Side-chain replacements in a minibinder for Ppx

The starting design is a 92-residue minibinder that lays its first strand alongside a strand of its target, Ppx from Mycobacteriales, with helices resting against the neighboring surface. All structures here are models, and whether a replacement helps, harms or preserves binding is decided by computation, not measurement.

Target sequence: MRITERALPSDPPTAAEVAAAREFASERLAPAFAAVPLERTRTWVGVAGTMTTIAAVAKNLSRYDPDEVDRSRVSLARLREVCEELIAMPRAERAKLGPMHPGRVDVIGGGALVTLVLADELERRAGIDELVVSEHDILDGIALSVHAH

Starting design: HSRRLRRTLRRLRRFAERYAGDDDEDDVLFVYEEDGDMNINPINMRRILNLIDADDLDALLEYLKEPAEDGPESLRRFVEEFEEALEESRRQ

Modelled complex:
Amino acid sequence: MRITERALPSDPPTAAEVAAAREFASERLAPAFAAVPLERTRTWVGVAGTMTTIAAVAKNLSRYDPDEVDRSRVSLARLREVCEELIAMPRAERAKLGPMHPGRVDVIGGGALVTLVLADELERRAGIDELVVSEHDILDGIALSVHAH
Amino acid sequence: HSRRLRRTLRRLRRFAERYAGDDDEDDVLFVYEEDGDMNINPINMRRILNLIDADDLDALLEYLKEPAEDGPESLRRFVEEFEEALEESRRQ
């Protein structure tokens, strides 16, 4: 079951639901955070998924444009602002965001929660102050080029 | 090394140089999150570059396999292609 479906049942979610969801996400992700030496991190790269959409929203893009999103950097302050807005937003308002793919409308809240929890952990453990996003097209482009030969 | 293997290593070097920090201890943390699934992959790009420079391709392949197991599809496909290219080169 998706974090969004279990933790954010109302539309828009209530403040109580958001607080509980953030705590739930933190508890669920703790084993993954414990398994990885996050203190060594000097660059946080979000690859595809919800983090690239979050970055497009953070840049105020009118539509999802991979060329504008790839290699973009989002400060933690801006990242938190956008994630909190996406979490609190009714579904209908999420759907109106220009970069929002219809298939992500119902999952972006959970992705934003995960992003906030990770941002807090990386800032605390490694002093990270921004998210870099990558269209995984770069690695896909490498793979596609190899397959074409 | 075969033409295929040299091409693969050149592309990996270029990717690693894009993200490499100044410090040998630096990790780049690649995070993929979608629909409640999260993959966290710390990768030391400087170590990749050092392994390429040393021509220690078995160690390089071994290093990349762990993050590929739970990493993005593109990384898994790259590791598979790298392994095939290495095997091909050794048969020639």

The binder's Asp27, Leu29 and Val31 make backbone hydrogen bonds along the target from Arg40 to Val47. From the binder's helices, Arg11, Phe15 and Phe78 meet a nonpolar patch formed by the target's Ile138, Leu139 and Ile142. Each variant is compared with the reference, the best design so far, which at first is the starting design.

1. Q: What does glutamine in place of Asp35, in a binder loop, do? A: Predicted binding stays about the same. Glutamine still rests against the target's Val107 but, being uncharged, gives up the salt bridge to its Arg2. That charge pair appears dispensable, and the reference stays.

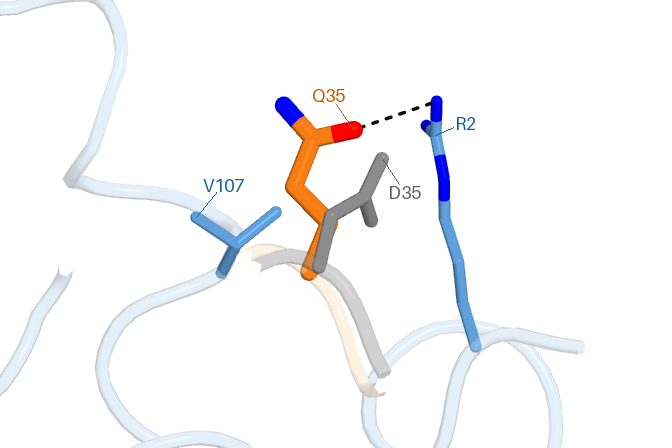
Glutamine in place of Asp35 near the target's Arg2 and Val107, with the old side chain gray, the new one orange and target residues blue. Only one of the repeated predictions is pictured each time, with dashes for its possible hydrogen bonds; the description keeps to bonds found in a majority of the models.

2. Q: How does glutamine in place of Val31, in the binder's first strand, fare? A: It is predicted to strengthen binding. Glutamine keeps valine's backbone bonds to the target's Val45 and Val47 and its packing against Met51 and Leu118, while adding hydrogen bonds to Trp44 and Thr115. Its amide probably satisfies polar groups that valine cannot. Nearby, the binder's Met38 gains contact with the target's Met51 and Val114, although the binder's Glu33 loses a backbone bond to the target's Thr50. This variant becomes the reference.

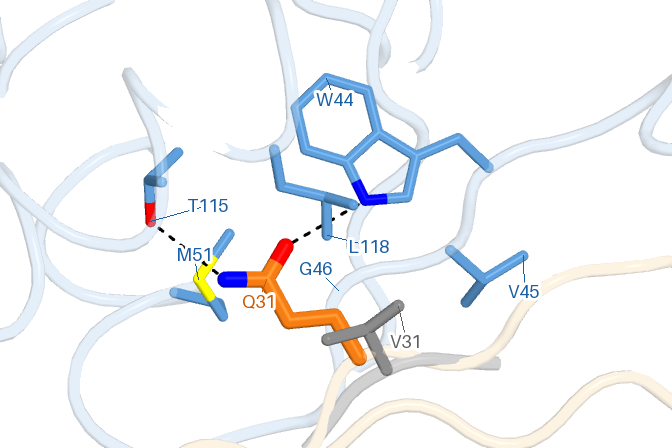
Glutamine in place of Val31 among the target's Trp44, Val45, Met51, Thr115 and Leu118.

3. Q: What about asparagine in place of Leu75, in the fourth helix? A: The replacement is computed to be unfavorable. Asparagine still touches the target's Leu139 and adds a hydrogen bond to Asp137, but the binder's Phe15 and Pro72 lose contact with the target's Leu139 and Ile138, respectively. The new bond seemingly fails to repay the disturbed nonpolar packing, and Leu75 is kept.

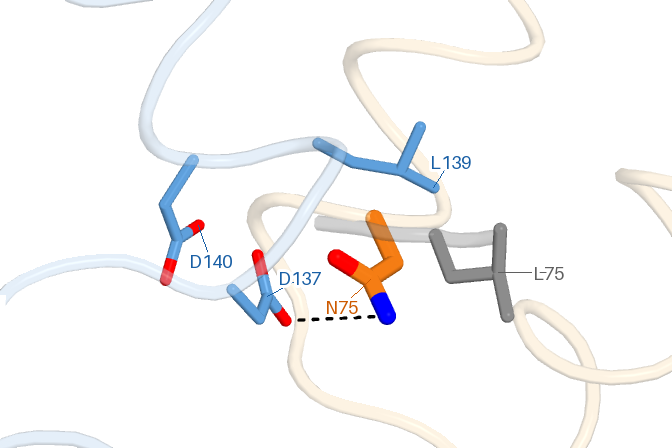
Asparagine in place of Leu75 beside the target's Asp137, Leu139 and Asp140.

4. Q: What follows from glutamine in place of Ile43, lysine in place of Arg77 and serine in place of Glu81? A: Together they are predicted to weaken binding greatly, and the variant is dropped. It cannot be placed reliably on the target. In the reference, Ile43 of the second strand only grazes the target's Ile138, and the other two, in the fourth helix, make no lasting contact, so the old contacts do not explain the loss.

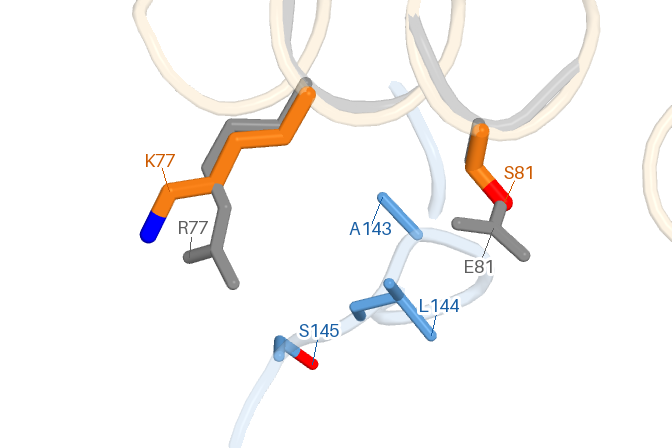
Lysine in place of Arg77 and serine in place of Glu81, laid onto the reference's pose near the target's Ala143, Leu144 and Ser145.

5. Q: Suppose the strands take aspartate in place of Val28, phenylalanine in place of Tyr32 and valine in place of Met38? A: This combination is computed to be strongly unfavorable and is set aside. Asp28 trades valine's packing on the target's Thr43 and Val45 for a salt bridge to Arg42 and a hydrogen bond to Thr43. Phe32 settles against the target's Val47, while the shorter Val38 bonds to the backbone of its Met1 but no longer reaches Met51. The whole binder shifts, and no single replacement can be blamed.

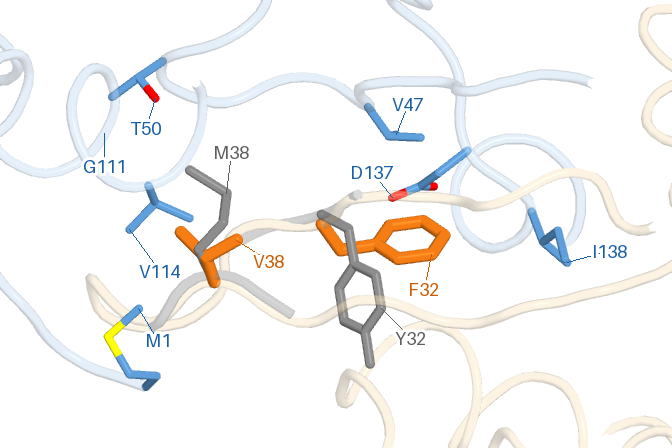
Valine in place of Met38 and phenylalanine in place of Tyr32, with the target's Met1, Val47, Val114 and Ile138.

6. Q: And leucine in place of Tyr19, proline in place of Asp37 and isoleucine in place of Phe78? A: Predicted binding falls sharply, so the reference stands. Leu19, in the first helix, loses tyrosine's contact with the target's Val45. Pro37, in the second strand, loses the hydrogen bond to the target's Met1 backbone. Ile78, in the fourth helix, keeps the target's Leu139 but loses Ile142. The binder's Gln31 also gives up its bond to the target's Thr115, and these losses may add up.

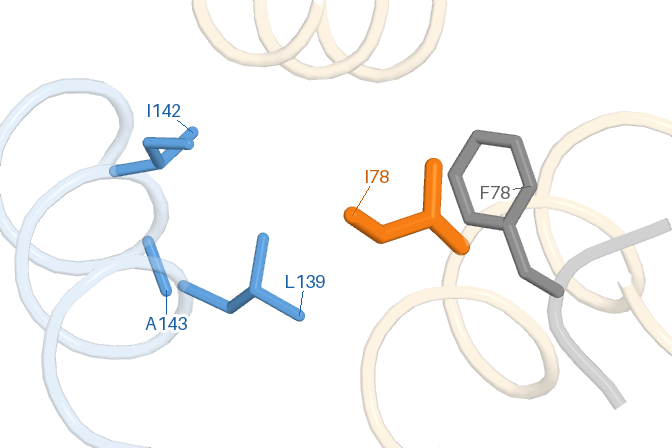
Isoleucine in place of Phe78 beside the target's Leu139, Ile142 and Ala143.

7. Q: Does tyrosine in place of Arg7, in the first helix, matter? A: It is computed to be roughly neutral and is not retained. Arginine has no lasting target contact, and tyrosine only brushes the target's Ala143. An aromatic ring presumably gains little with so little surface in reach.

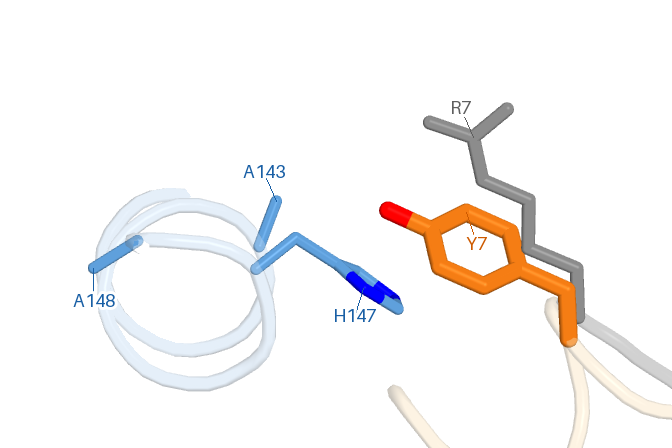
Tyrosine in place of Arg7 near the target's Ala143, His147 and Ala148.

8. Q: What happens with phenylalanine in place of Gln31? A: It is predicted to weaken binding markedly. The backbone pairing survives, and the ring packs against the target's Met51, Val114 and Leu118, but the hydrogen bonds to Trp44 and Thr115 disappear. The binder's Leu29 and Met38 also lose their contacts with the target's Leu118 and Met51, respectively, suggesting that the ring crowds its neighbors. Gln31 stays.

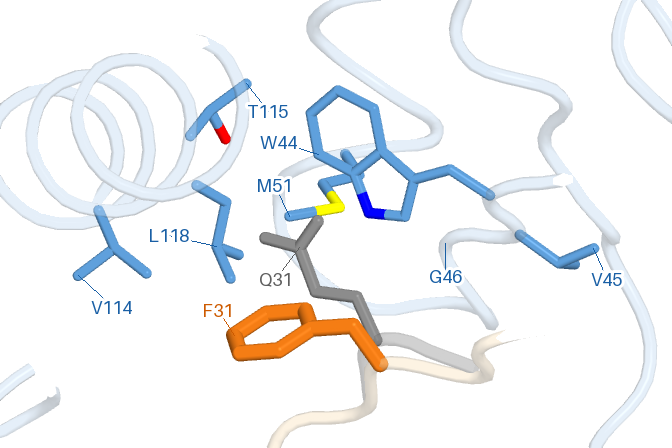
Phenylalanine in place of Gln31 among the target's Trp44, Met51, Val114, Thr115 and Leu118.

9. Q: How do tyrosine in place of Arg18, isoleucine in place of Glu25 and tyrosine in place of Phe30 work together? A: The set is computed to be highly unfavorable and is discarded. Tyr18, in the first helix, replaces a like-charge encounter with the target's Arg71 by a hydrogen bond, and Ile25, in a loop, gains a backbone bond to the target's Arg40. However, Tyr30 in the first strand loses the target's Ile138, as does the binder's Pro72, and the binder's Phe15 leaves the target's Leu139. Lost nonpolar packing may outweigh the polar gains.

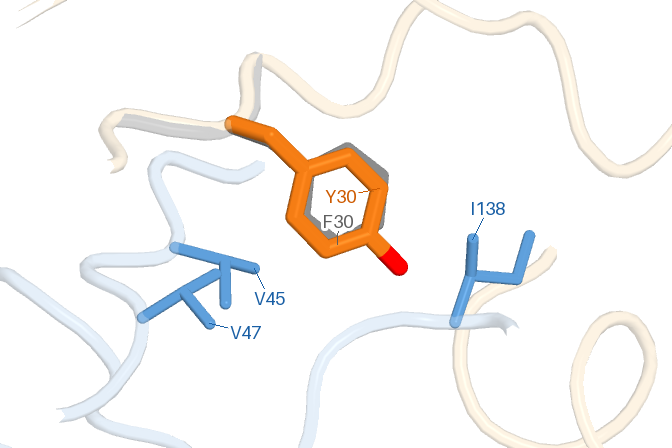
Tyrosine in place of Phe30 beside the target's Val45, Val47 and Ile138.

10. Q: What comes of lysine in place of Arg18, tryptophan in place of Asp26 and leucine in place of Asp37? A: Binding is predicted to weaken substantially, and none is kept. Lys18 still brings a positive charge near the target's Arg71 but no longer packs against it. Trp26, in a loop, lies against the target's Arg40 and Arg42 without aspartate's salt bridge, and Leu37 loses the hydrogen bond to the target's Met1. The missing polar interactions are a plausible cause, though none is tested alone.

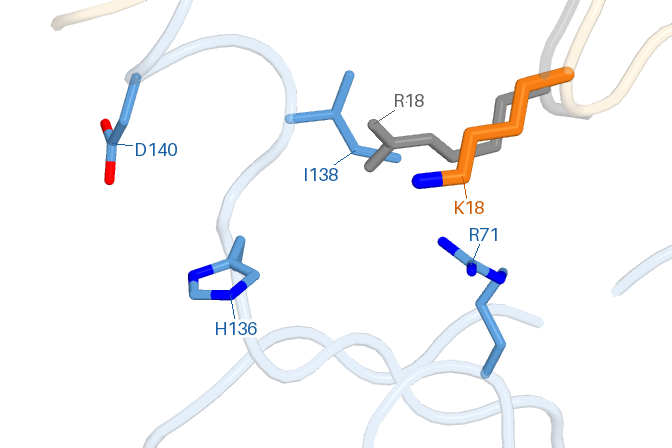
Lysine in place of Arg18 near the target's Arg71, His136, Ile138 and Asp140.

11. Q: What does leucine in place of Gln31 bring? A: It is computed to be very unfavorable, and Gln31 remains. No reliable bound arrangement emerges, so new contacts cannot be read. Leucine cannot make glutamine's hydrogen bonds to the target's Trp44 and Thr115. Neither can the original valine, which does dock, so leucine's larger, differently branched shape probably matters too.

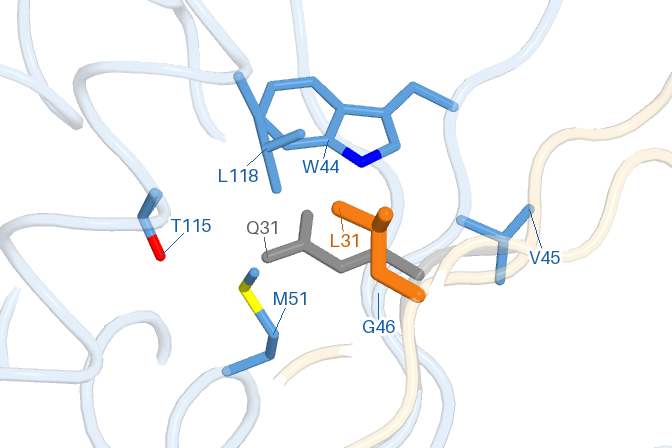
Leucine in place of Gln31, with the target's Trp44, Val45, Met51, Thr115 and Leu118.

12. Q: What is the effect of isoleucine in place of Phe15, in the first helix? A: Predicted binding hardly changes, and the reference holds. Isoleucine keeps the contacts with the target's Ile138 and Leu139 and also touches Ile142. Nonpolar character seems to count for more here than an aromatic ring.

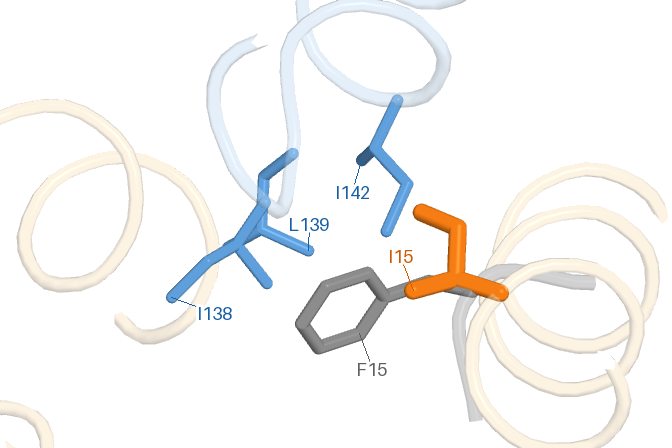
Isoleucine in place of Phe15 against the target's Ile138, Leu139 and Ile142.

13. Q: What if the binder has tyrosine in place of Leu29, aspartate in place of Tyr32 and tryptophan in place of Pro72? A: The variant is predicted to weaken binding severely and is abandoned. Its position on the target is left uncertain. In the reference, Leu29 of the paired strand nestles among the target's Leu38, Leu118 and Leu122, Tyr32 skims Val47, and Pro72, in a loop, rests against Ile138. Bulkier rings or the new charge may fit poorly, but their effects cannot be separated.

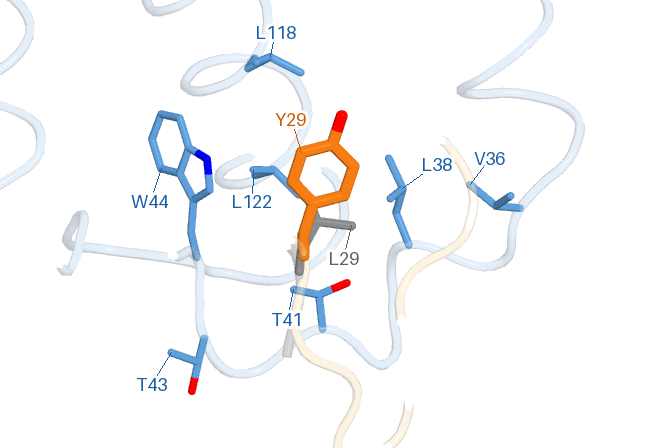
Tyrosine in place of Leu29, with the target's Val36, Leu38, Leu118 and Leu122.

14. Q: How does isoleucine in place of Phe78 do on its own? A: It is computed to be unfavorable. Phenylalanine spans the target's Leu139 and Ile142, whereas isoleucine here reaches only Ile142. The binder's Phe30 also loses the target's Ile138. As in variant 6, the smaller side chain covers less of the patch, which probably explains the cost. Phe78 is retained.

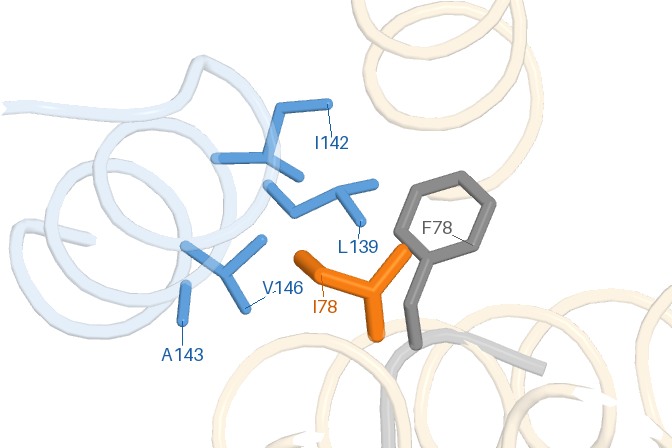
Isoleucine in place of Phe78 near the target's Leu139, Ile142, Ala143 and Val146.

15. Q: And lysine in place of Arg77, alone? A: Binding is predicted to be essentially preserved, and the reference is unchanged. Both side chains are positive, and neither keeps contact with the target. This suggests that the loss in variant 4 involves its other replacements.

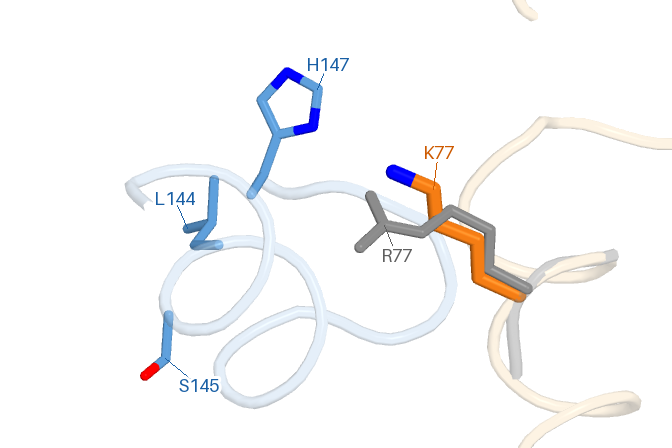
Lysine in place of Arg77 near the target's Leu144, Ser145 and His147.

16. Q: What does histidine in place of Val28, in the first strand, do? A: The computed effect is strongly unfavorable, so Val28 stays. Histidine touches the target's Thr43 but loses Val45, and the binder's Phe15, Phe30 and Met38 lose contact with the target's Leu139, Ile138 and Met51, respectively. Valine is compact and favors strands, and a larger, polar ring may unsettle how the binder sits.

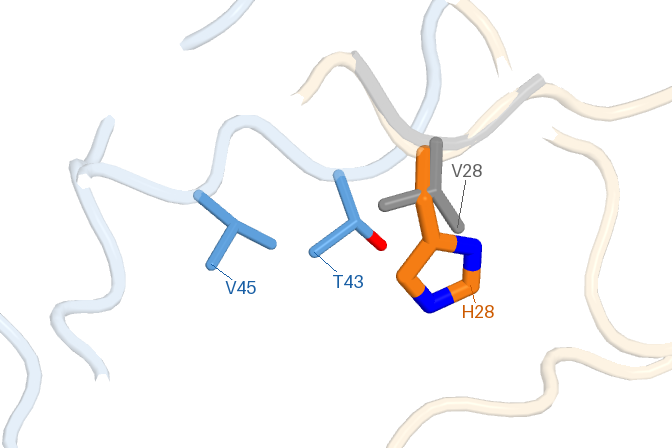
Histidine in place of Val28 beside the target's Thr43 and Val45.

17. Q: What about lysine in place of Arg11, in the first helix? A: It is computed to make little difference and is not adopted. Arginine packs against the target's Ile142 and hydrogen-bonds to its backbone, while lysine does neither. Those contacts apparently contribute little.

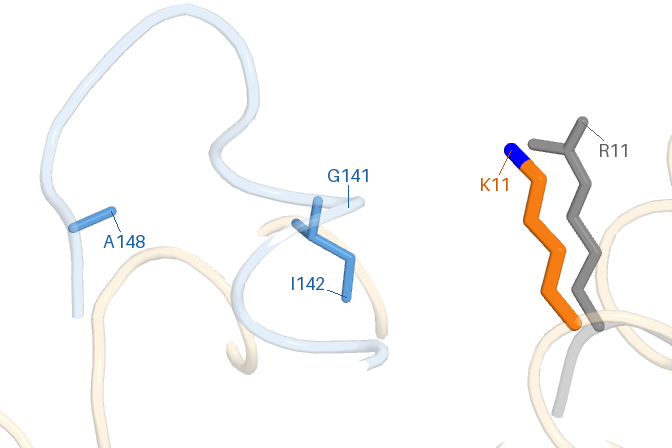
Lysine in place of Arg11 near the target's Gly141, Ile142 and Ala148.

18. Q: What results from leucine in place of Asp27, alanine in place of Pro42 and leucine in place of Pro67? A: The combination is predicted to strengthen binding and becomes the reference. Leu27, in the first strand, preserves the backbone bonds to the target's Arg40 and Arg42 and extends its packing to the target's Pro37. Ala42, in the second strand, only skims the target's Val36, where proline packed, and position 67, in the third helix, remains out of contact. The binder's Val28 and Leu29 lose the target's Val45 and Leu38, respectively. Leucine's added packing may help, as might removing prolines from a strand and a helix, but the credit cannot be divided.

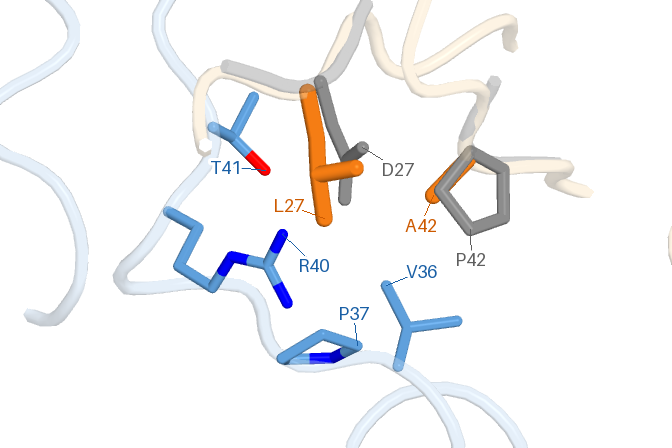
Leucine in place of Asp27 and alanine in place of Pro42, with the target's Val36, Pro37, Arg40 and Thr41.

The best design overall is variant 18, which carries Leu27, Gln31, Ala42 and Leu67. It is predicted to bind far more strongly than the starting design, with a confidently modelled interface.

Final design: HSRRLRRTLRRLRRFAERYAGDDDEDLVLFQYEEDGDMNINAINMRRILNLIDADDLDALLEYLKELAEDGPESLRRFVEEFEEALEESRRQ

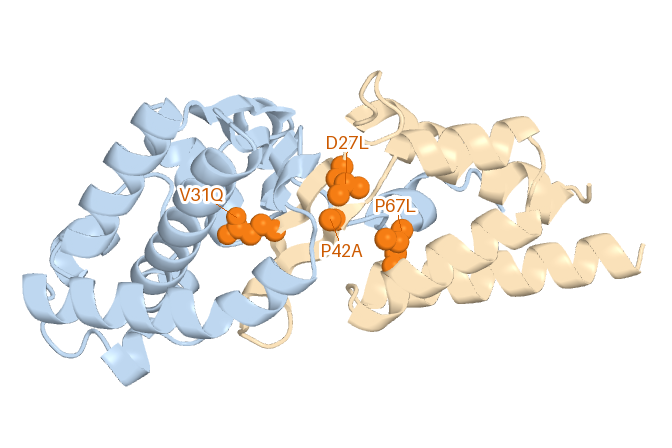
The whole final complex, with the target pale blue, the binder pale orange and side chains that differ from the start as orange spheres.

What, then, does this target want? The predictions favor a binder strand paired with the target from Arg40 to Val47. Binder position 31 does best with glutamine, which combines packing with hydrogen bonds to the target's Trp44 and Thr115. Valine is second best, and leucine and phenylalanine are to be avoided. Compact valine suits position 28 better than histidine. With less certainty, since they change only in combinations, the predictions favor leucine at 27 and 29, phenylalanine at 30, and aspartates at 26 and 37 facing the target's Arg42 and Met1.

On the target's Ile138, Leu139 and Ile142, they favor nonpolar cover from the binder: phenylalanine or isoleucine at 15, leucine over asparagine at 75, and phenylalanine over isoleucine at 78. Binder positions 7, 11, 35 and 77 tolerate the replacements tried. New hydrogen bonds or salt bridges are best avoided when they come at the expense of this nonpolar packing.